The target was a DUF3850 domain-containing protein from Gilliamella. Its site combined a patch of β-strands with helices bearing leucines and isoleucines, bordered by charged side chains. The binder was a 63-residue minibinder with two helices. All structures and outcomes described here were computational predictions, and none came from an assay.

Target sequence: MTTHELKIKSEYFMDVVKDIKKAEIRYNDRNYKVGDILVLHEIDGHGNRTGNQCTVIVSHILDDTEYLREGYVMLSIDNLLTKTGLSAHKSNSETSAQRTLSRLGYTDNGGEEWTPPLGKPPRFDLIDELRKEIAELKSQKHINEIKAQGIEEAVKNADNQTYIGVTGGEFSPQKQYRAEILVFADNLRGKND

Starting binder: SRRLRRQIEAKVDEYRAEAKENVREFFRELGDGEDLERAYRATIRQLDQLFDGLAEEFLADVD

The two are predicted to dock like this:
Amino acid sequence: MTTHELKIKSEYFMDVVKDIKKAEIRYNDRNYKVGDILVLHEIDGHGNRTGNQCTVIVSHILDDTEYLREGYVMLSIDNLLTKTGLSAHKSNSETSAQRTLSRLGYTDNGGEEWTPPLGKPPRFDLIDELRKEIAELKSQKHINEIKAQGIEEAVKNADNQTYIGVTGGEFSPQKQYRAEILVFADNLRGKND
Amino acid sequence: SRRLRRQIEAKVDEYRAEAKENVREFFRELGDGEDLERAYRATIRQLDQLFDGLAEEFLADVD
């Protein structure tokens, strides 16, 4: 196992970090081997290091002059974060894994493999799970906003009643109830946190 | 939106912590050595950059 320090342009660096870019084409002046580690240093448009770096493992090497210029290889790269995410279901974070499986719709069968919701079990992926949870949080905020708007509309419709009569003195139960209802609407929006 | 922002940030931090623990265990199983320690620390920096970027993405449409 050899560690290689390489430079990568900023536009490609983020694609590797996000696990979108899974291959590197390089002139093979370093005799790359499967299992070697690449530390990719981000550079800006002037060729200067930004200080950011990422680490990947060479999983495959294509050295075929039919498809590549002589001396060049294509290195298949595995993002260590993706591999680490796949290893997460083996970790001593058993409670987190159980919560992850439950949120994905798996059914707990008493400590054996969890039953998937339908079809093949989804691949365990911390980032995909996080994206789903964030989407759920945003959906709940939207639902709560609709509820709050409905409450305010109901109060407005009640205010539009043609009732001339009671403006009590300092205390009015109707005004106090109205105020409490509108506070509840504000709480649904998270205004009072 | 202040509640939603806090909820998003807390959830991102929860997953960040789990991912960091998984990275630690992965490198512990690979063995000891200076090259492995540097790769571990580079991976932790990459992980923080990834979750910082995810937080920015998730919060971009939160007022």

Each trial edited the best binder so far, called the reference, and was compared with it.

The first trial put alanine in place of Leu36, which rested against the target's Met1. The modelled interface improved, and the variant became the reference. Ala36 only grazed Met1, but the neighbouring binder residue Asp35 now met the target's Met1 and Thr2 and hydrogen-bonded to its Thr3 backbone. The smaller side chain may have let the target's N-terminus approach.

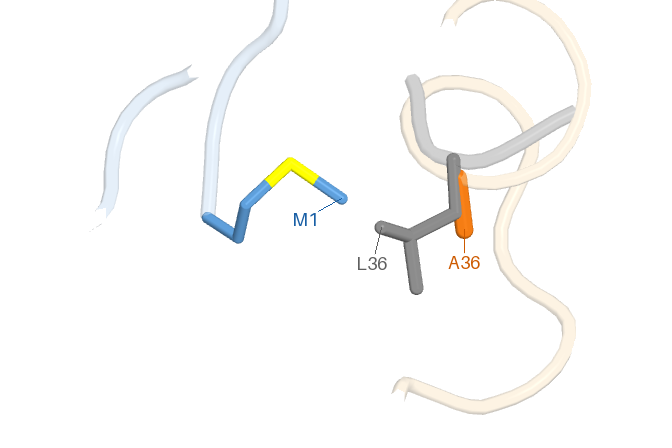
Alanine (orange) in place of binder Leu36 (gray), with the target's Met1 (blue). Only one of the repeated predictions is pictured each time, with dashes for its possible hydrogen bonds; a bond that most other predictions lack is treated as absent in the text.

The second trial put isoleucine in place of Phe27, a first-helix contact of the target's Leu80. The predicted effect was positive, and the edit was kept. Ile27 hardly reached Leu80, but binder Leu30 gained contact with target Ile57, and binder Thr43 hydrogen-bonded to target Thr55. Removing the ring perhaps let both helices settle, outweighing a hydrogen bond lost between binder Arg3 and target Asn187.

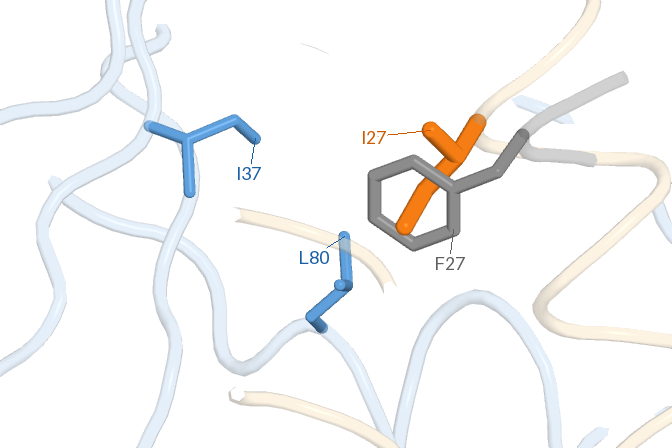
Isoleucine in place of binder Phe27, with the target's Ile37 and Leu80.

The third trial combined tryptophan in place of Ala36, methionine in place of Thr43 and valine in place of Phe58. On the target, the alanine had grazed Met1, the threonine had touched Thr55 and Leu80, and the phenylalanine had covered Leu130, Arg131 and Ile134. The variant underperformed in silico and was dropped. Trp36 reached target Met1 and Ile37, but Met43 lacked the threonine's hydrogen bond, and Val58 no longer covered Leu130 or Arg131. Either loss could have been responsible.

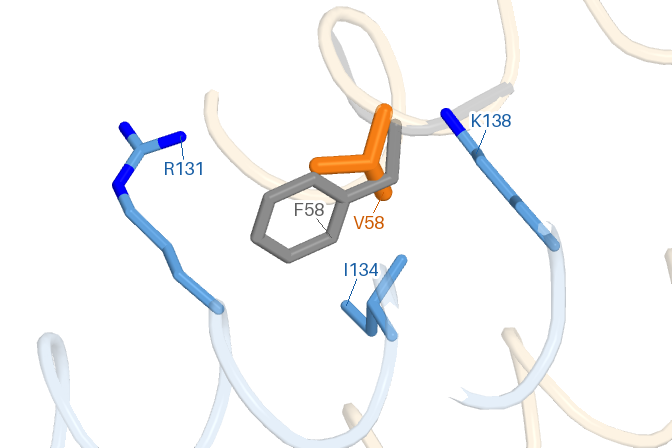
Valine in place of binder Phe58, with target Arg131, Ile134 and Lys138, the old binder laid onto the new pose.

The fourth trial put glycine in place of Ala19, leucine in place of Arg38 and proline in place of Arg45. The alanine had brushed target Leu126, while the arginines lay against target Thr3 and Gln53, respectively. The variant was predicted to bind more tightly, and all three edits were carried forward. Gly19 made only glancing contacts, Leu38 had no stable partner, and Pro45 still met Gln53. Binder Thr43 gained packing and Gln46 another hydrogen bond with target Thr55, while binder Asp35 lost its contacts. Glycine and proline usually destabilize helices, but here they may have allowed a closer fit to the strand; no edit could be credited alone.

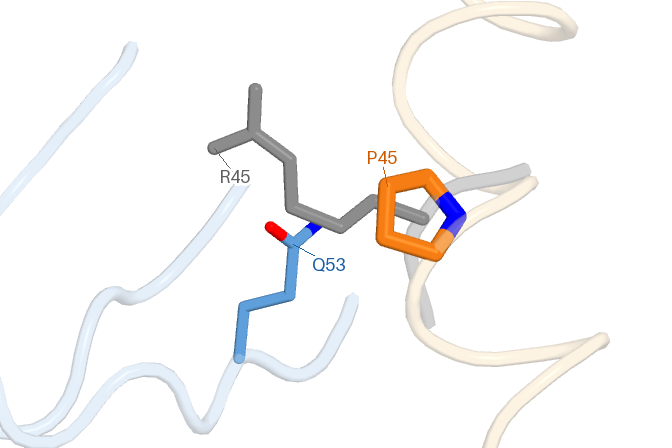
Proline in place of binder Arg45, with the target's Gln53.

The fifth trial introduced isoleucine in place of Ala36, near target Met1; leucine in place of Phe58, over target Leu130, Arg131 and Ile134; and histidine in place of Asp61, salt-bridged to target Lys138. The predicted effect was strongly negative, and the reference stood. No reliable binding geometry emerged, so blaming the lost ring or charge remained conjecture.

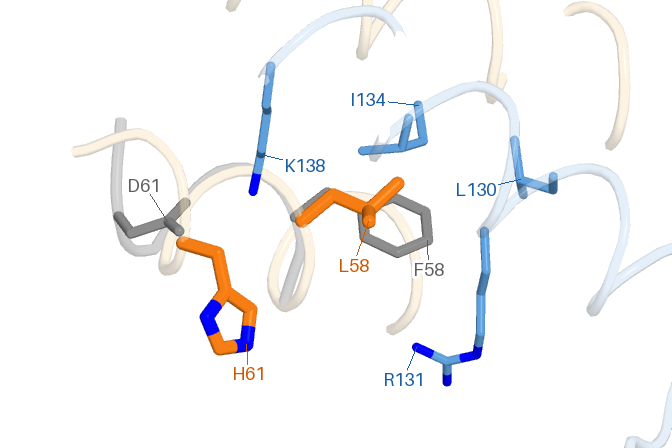
Leucine in place of binder Phe58 and histidine in place of Asp61, laid onto the earlier pose, with target Leu130, Arg131, Ile134 and Lys138.

The sixth trial put alanine in place of Val23, glutamine in place of Phe26 and methionine in place of Leu30. Together these had covered the target's Ile57, Leu80, Lys83 and Thr84. The modelled interface deteriorated sharply. Met30 retained Ile57, but Ala23 kept only Thr84 and Gln26 only Lys83, and binder Thr43 also left Leu80. Uncovering that hydrophobic target residue was a likely cost.

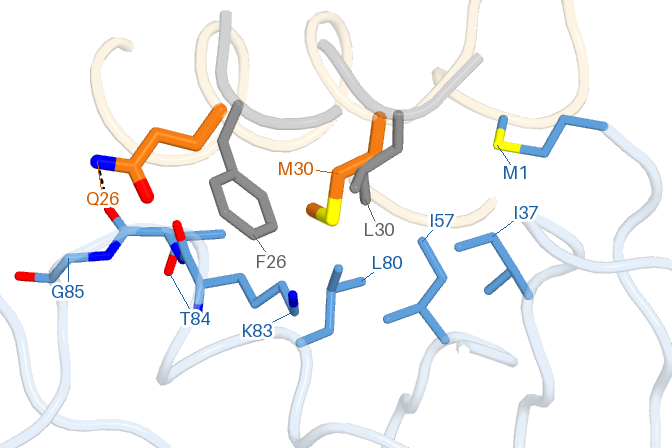
Glutamine in place of binder Phe26 and methionine in place of Leu30, with target residues including Ile57, Leu80, Lys83 and Thr84.

The seventh trial tested tryptophan in place of Phe26, whose ring spanned that same patch. The variant was predicted to bind much more weakly. Trp26 kept the old partners, but binder Val23 lost target Leu80 and binder Val12 lost target Leu130. The larger ring may have lifted the first helix.

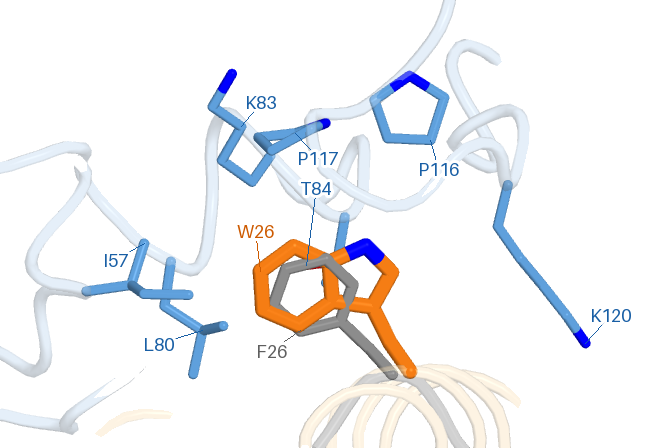
Tryptophan in place of binder Phe26, with target residues including Ile57, Leu80, Lys83 and Thr84.

The eighth trial put tyrosine in place of Phe51, which sat against the target's Ile127 and Leu130. It underperformed badly in silico. Tyr51 kept both and added target Leu86, while binder Val23 and Pro45 parted from target Leu80 and Gln53, respectively. A hydroxyl is costly to bury without a hydrogen bond, which may explain the result.

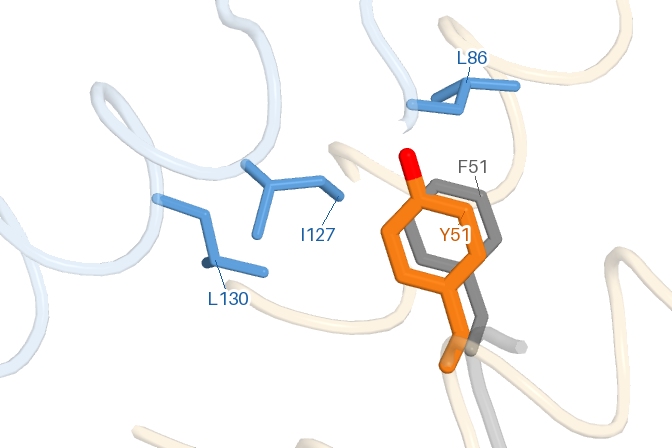
Tyrosine in place of binder Phe51, with the target's Leu86, Ile127 and Leu130.

In the ninth trial, methionine stood in place of Ala42, whose backbone hydrogen-bonded to target Gln53. The predicted effect was large and negative. Met42 met the target's Leu101 and Trp114 instead, and contacts with its Ile57 and Leu80 were lost elsewhere. The original arrangement probably had no room for a long side chain.

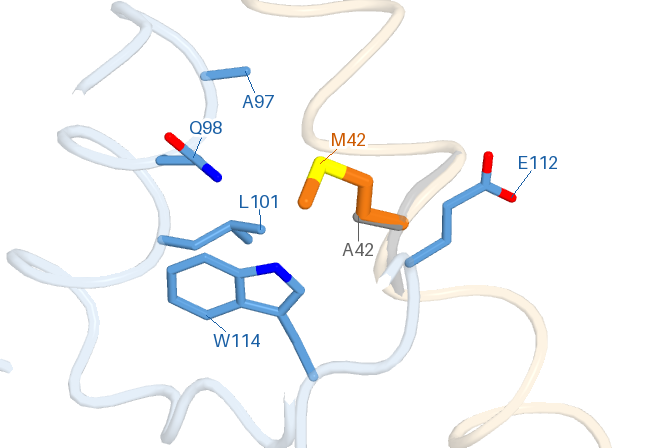
Methionine in place of binder Ala42, with target residues including Leu101 and Trp114, the old binder laid onto the new pose.

The tenth trial combined asparagine in place of Ile27, which by then grazed target Met1; glutamate in place of Leu30, against target Ile57; and tyrosine in place of Phe51, against target Ile127 and Leu130. The modelled interface deteriorated greatly. The binder shifted, leaving Asn27 and Glu30 without lasting partners, while Tyr51 hydrogen-bonded to the backbone of target Asp125. Polar groups seemed ill suited to these nonpolar surfaces, though the tyrosine had been damaging even alone.

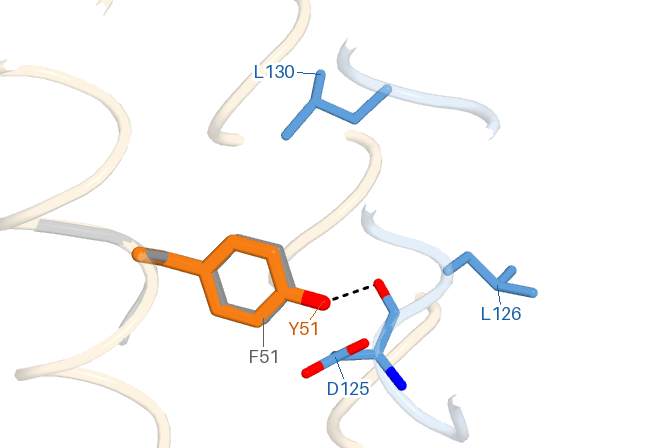
Tyrosine in place of binder Phe51, with target Asp125, Leu126 and Leu130, the old binder laid onto the new pose.

The eleventh trial put histidine in place of Tyr15, tryptophan in place of Gly19 and methionine in place of Gln46. On the target, the tyrosine had covered Leu126, Glu129 and Leu130 and hydrogen-bonded to Glu133, the glycine had skimmed Leu86 and Leu126, and the glutamine had engaged Cys54, Thr55 and Leu81. Predicted binding was far weaker. In a displaced pose, His15 lost Glu129, Trp19 leaned on Leu126, and Met46 lacked the hydrogen bonds to Thr55. Lost polar anchoring and added bulk were both plausible causes.

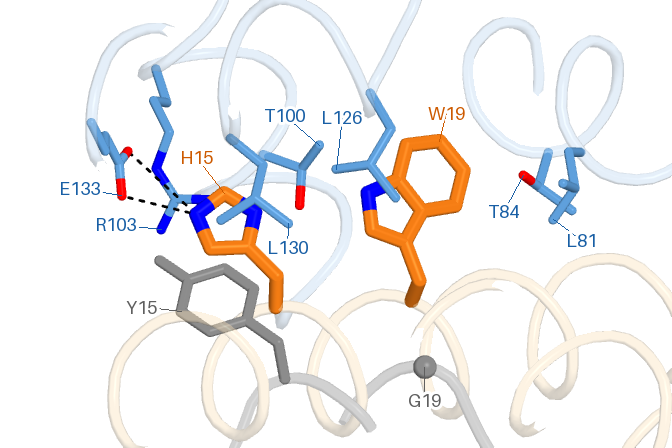
Histidine in place of binder Tyr15 and tryptophan in place of Gly19, with target residues including Leu126, Leu130 and Glu133.

The twelfth trial introduced tryptophan in place of Tyr15, asparagine in place of Ala42 and valine in place of Glu57. The old residues had hydrogen-bonded to target Glu133 and Gln53 and salt-bridged to target Arg131, respectively. The variant underperformed severely in silico. It could not be placed reliably on the target, so no contacts were available to explain why.

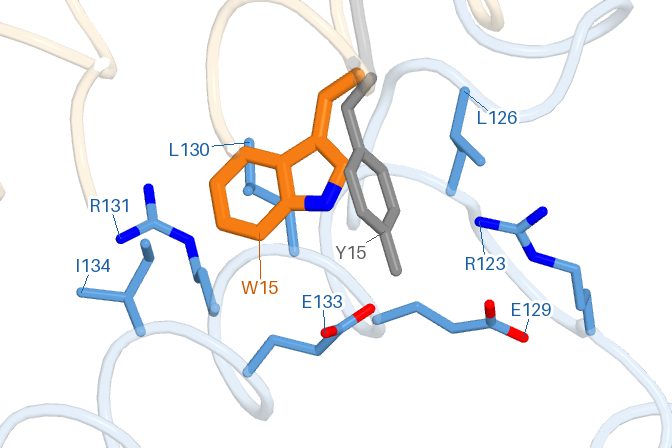
Tryptophan in place of binder Tyr15, laid onto the earlier pose, with target residues including Leu126, Glu129, Leu130 and Glu133.

The thirteenth trial put lysine in place of Arg3, salt-bridged to target Asp193; methionine in place of Gln7, against target Leu137; and arginine in place of Gln46, hydrogen-bonded to target Thr55. The predicted effect was strongly negative. Met7 kept its partner, but Lys3 scarcely reached Asp193, Arg46 found no stable contact, and the binder moved. As with methionine at position 46, losing the glutamine may have unseated it, although neither trial isolated that edit.

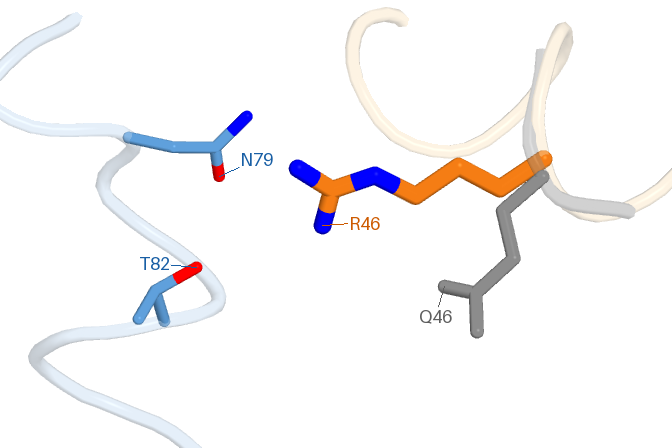
Arginine in place of binder Gln46, with target Asn79 and Thr82, the old binder laid onto the new pose.

The fourteenth trial tested proline in place of Leu30, which touched the target's Ile57. The modelled interface deteriorated markedly. Pro30 held no contact, and binder Gln46 lost a hydrogen bond to target Thr55. Proline probably both removed useful packing and distorted the first helix.

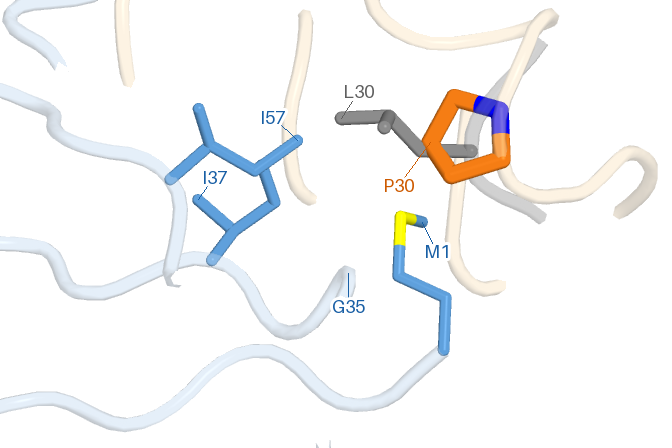
Proline in place of binder Leu30, with the target's Met1, Gly35, Ile37 and Ile57.

The fifteenth trial put asparagine in place of Val23, which nestled against the target's Leu80 and Thr84. The variant was predicted to bind far more weakly. Asn23 hydrogen-bonded to target Tyr106 in an altered pose, and binder Phe26 left target Ile57, Leu80 and Lys83. The amide apparently could not sustain the hydrophobic cluster.

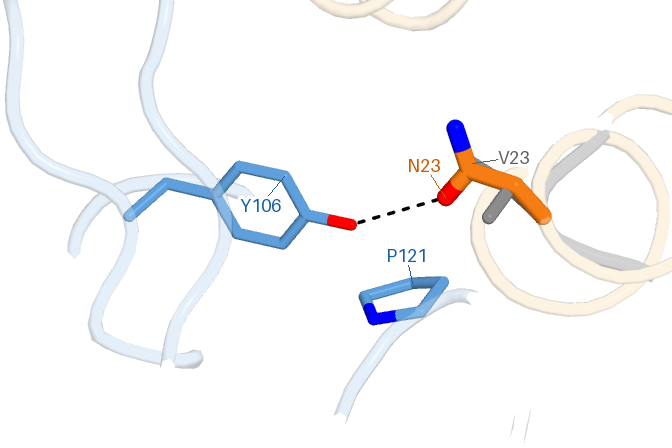
Asparagine in place of binder Val23, with target Tyr106 and Pro121, the old binder laid onto the new pose.

The sixteenth trial put valine in place of Ile8, which touched the target's Ile134. Predicted binding was essentially unchanged, and the reference was retained. Val8 kept the contact, suggesting that the extra carbon contributed little.

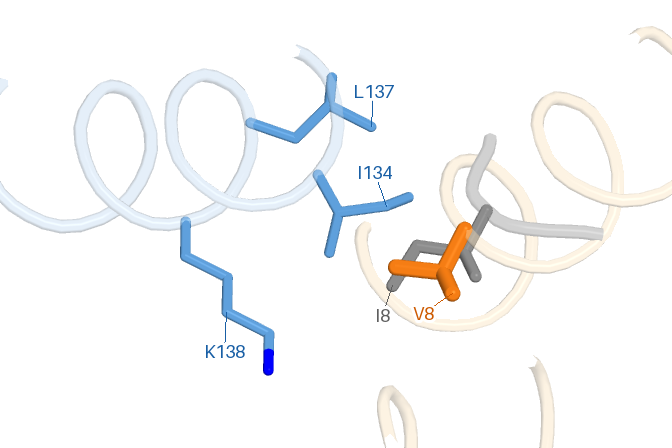
Valine in place of binder Ile8, with the target's Ile134, Leu137 and Lys138.

The best design was thus that of the fourth trial, carrying Gly19, Ile27, Ala36, Leu38 and Pro45. It far outperformed the start in silico, and its interface was modelled with confidence.

Final binder: SRRLRRQIEAKVDEYRAEGKENVREFIRELGDGEDAELAYRATIPQLDQLFDGLAEEFLADVD

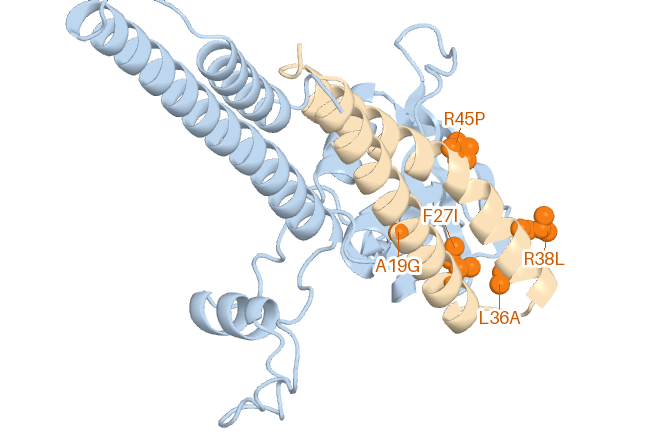
The final complex, with the target pale blue, the binder pale orange and side chains differing from the start as orange spheres.

The predictions favored two closely fitted hydrophobic groups on the binder: Val23, Phe26 and Leu30 over the target's Ile57, Leu80 and Thr84, and the rings of Tyr15, Phe51 and Phe58 around its Leu130. Along the target's strand, they favored a small residue at binder position 42 and hydrogen bonds from Gln46 to target Thr55. The best design also kept salt bridges from binder Arg3, Lys11, Glu57 and Asp61 to target Asp193, Glu133, Arg131 and Lys138, respectively, though none was tested alone. Smaller side chains were preferred at binder positions 27 and 36 and tolerated at 8. The edits to avoid, on these predictions, were extra bulk at 26 or 42, polar groups at 23 or 51, and proline at 30.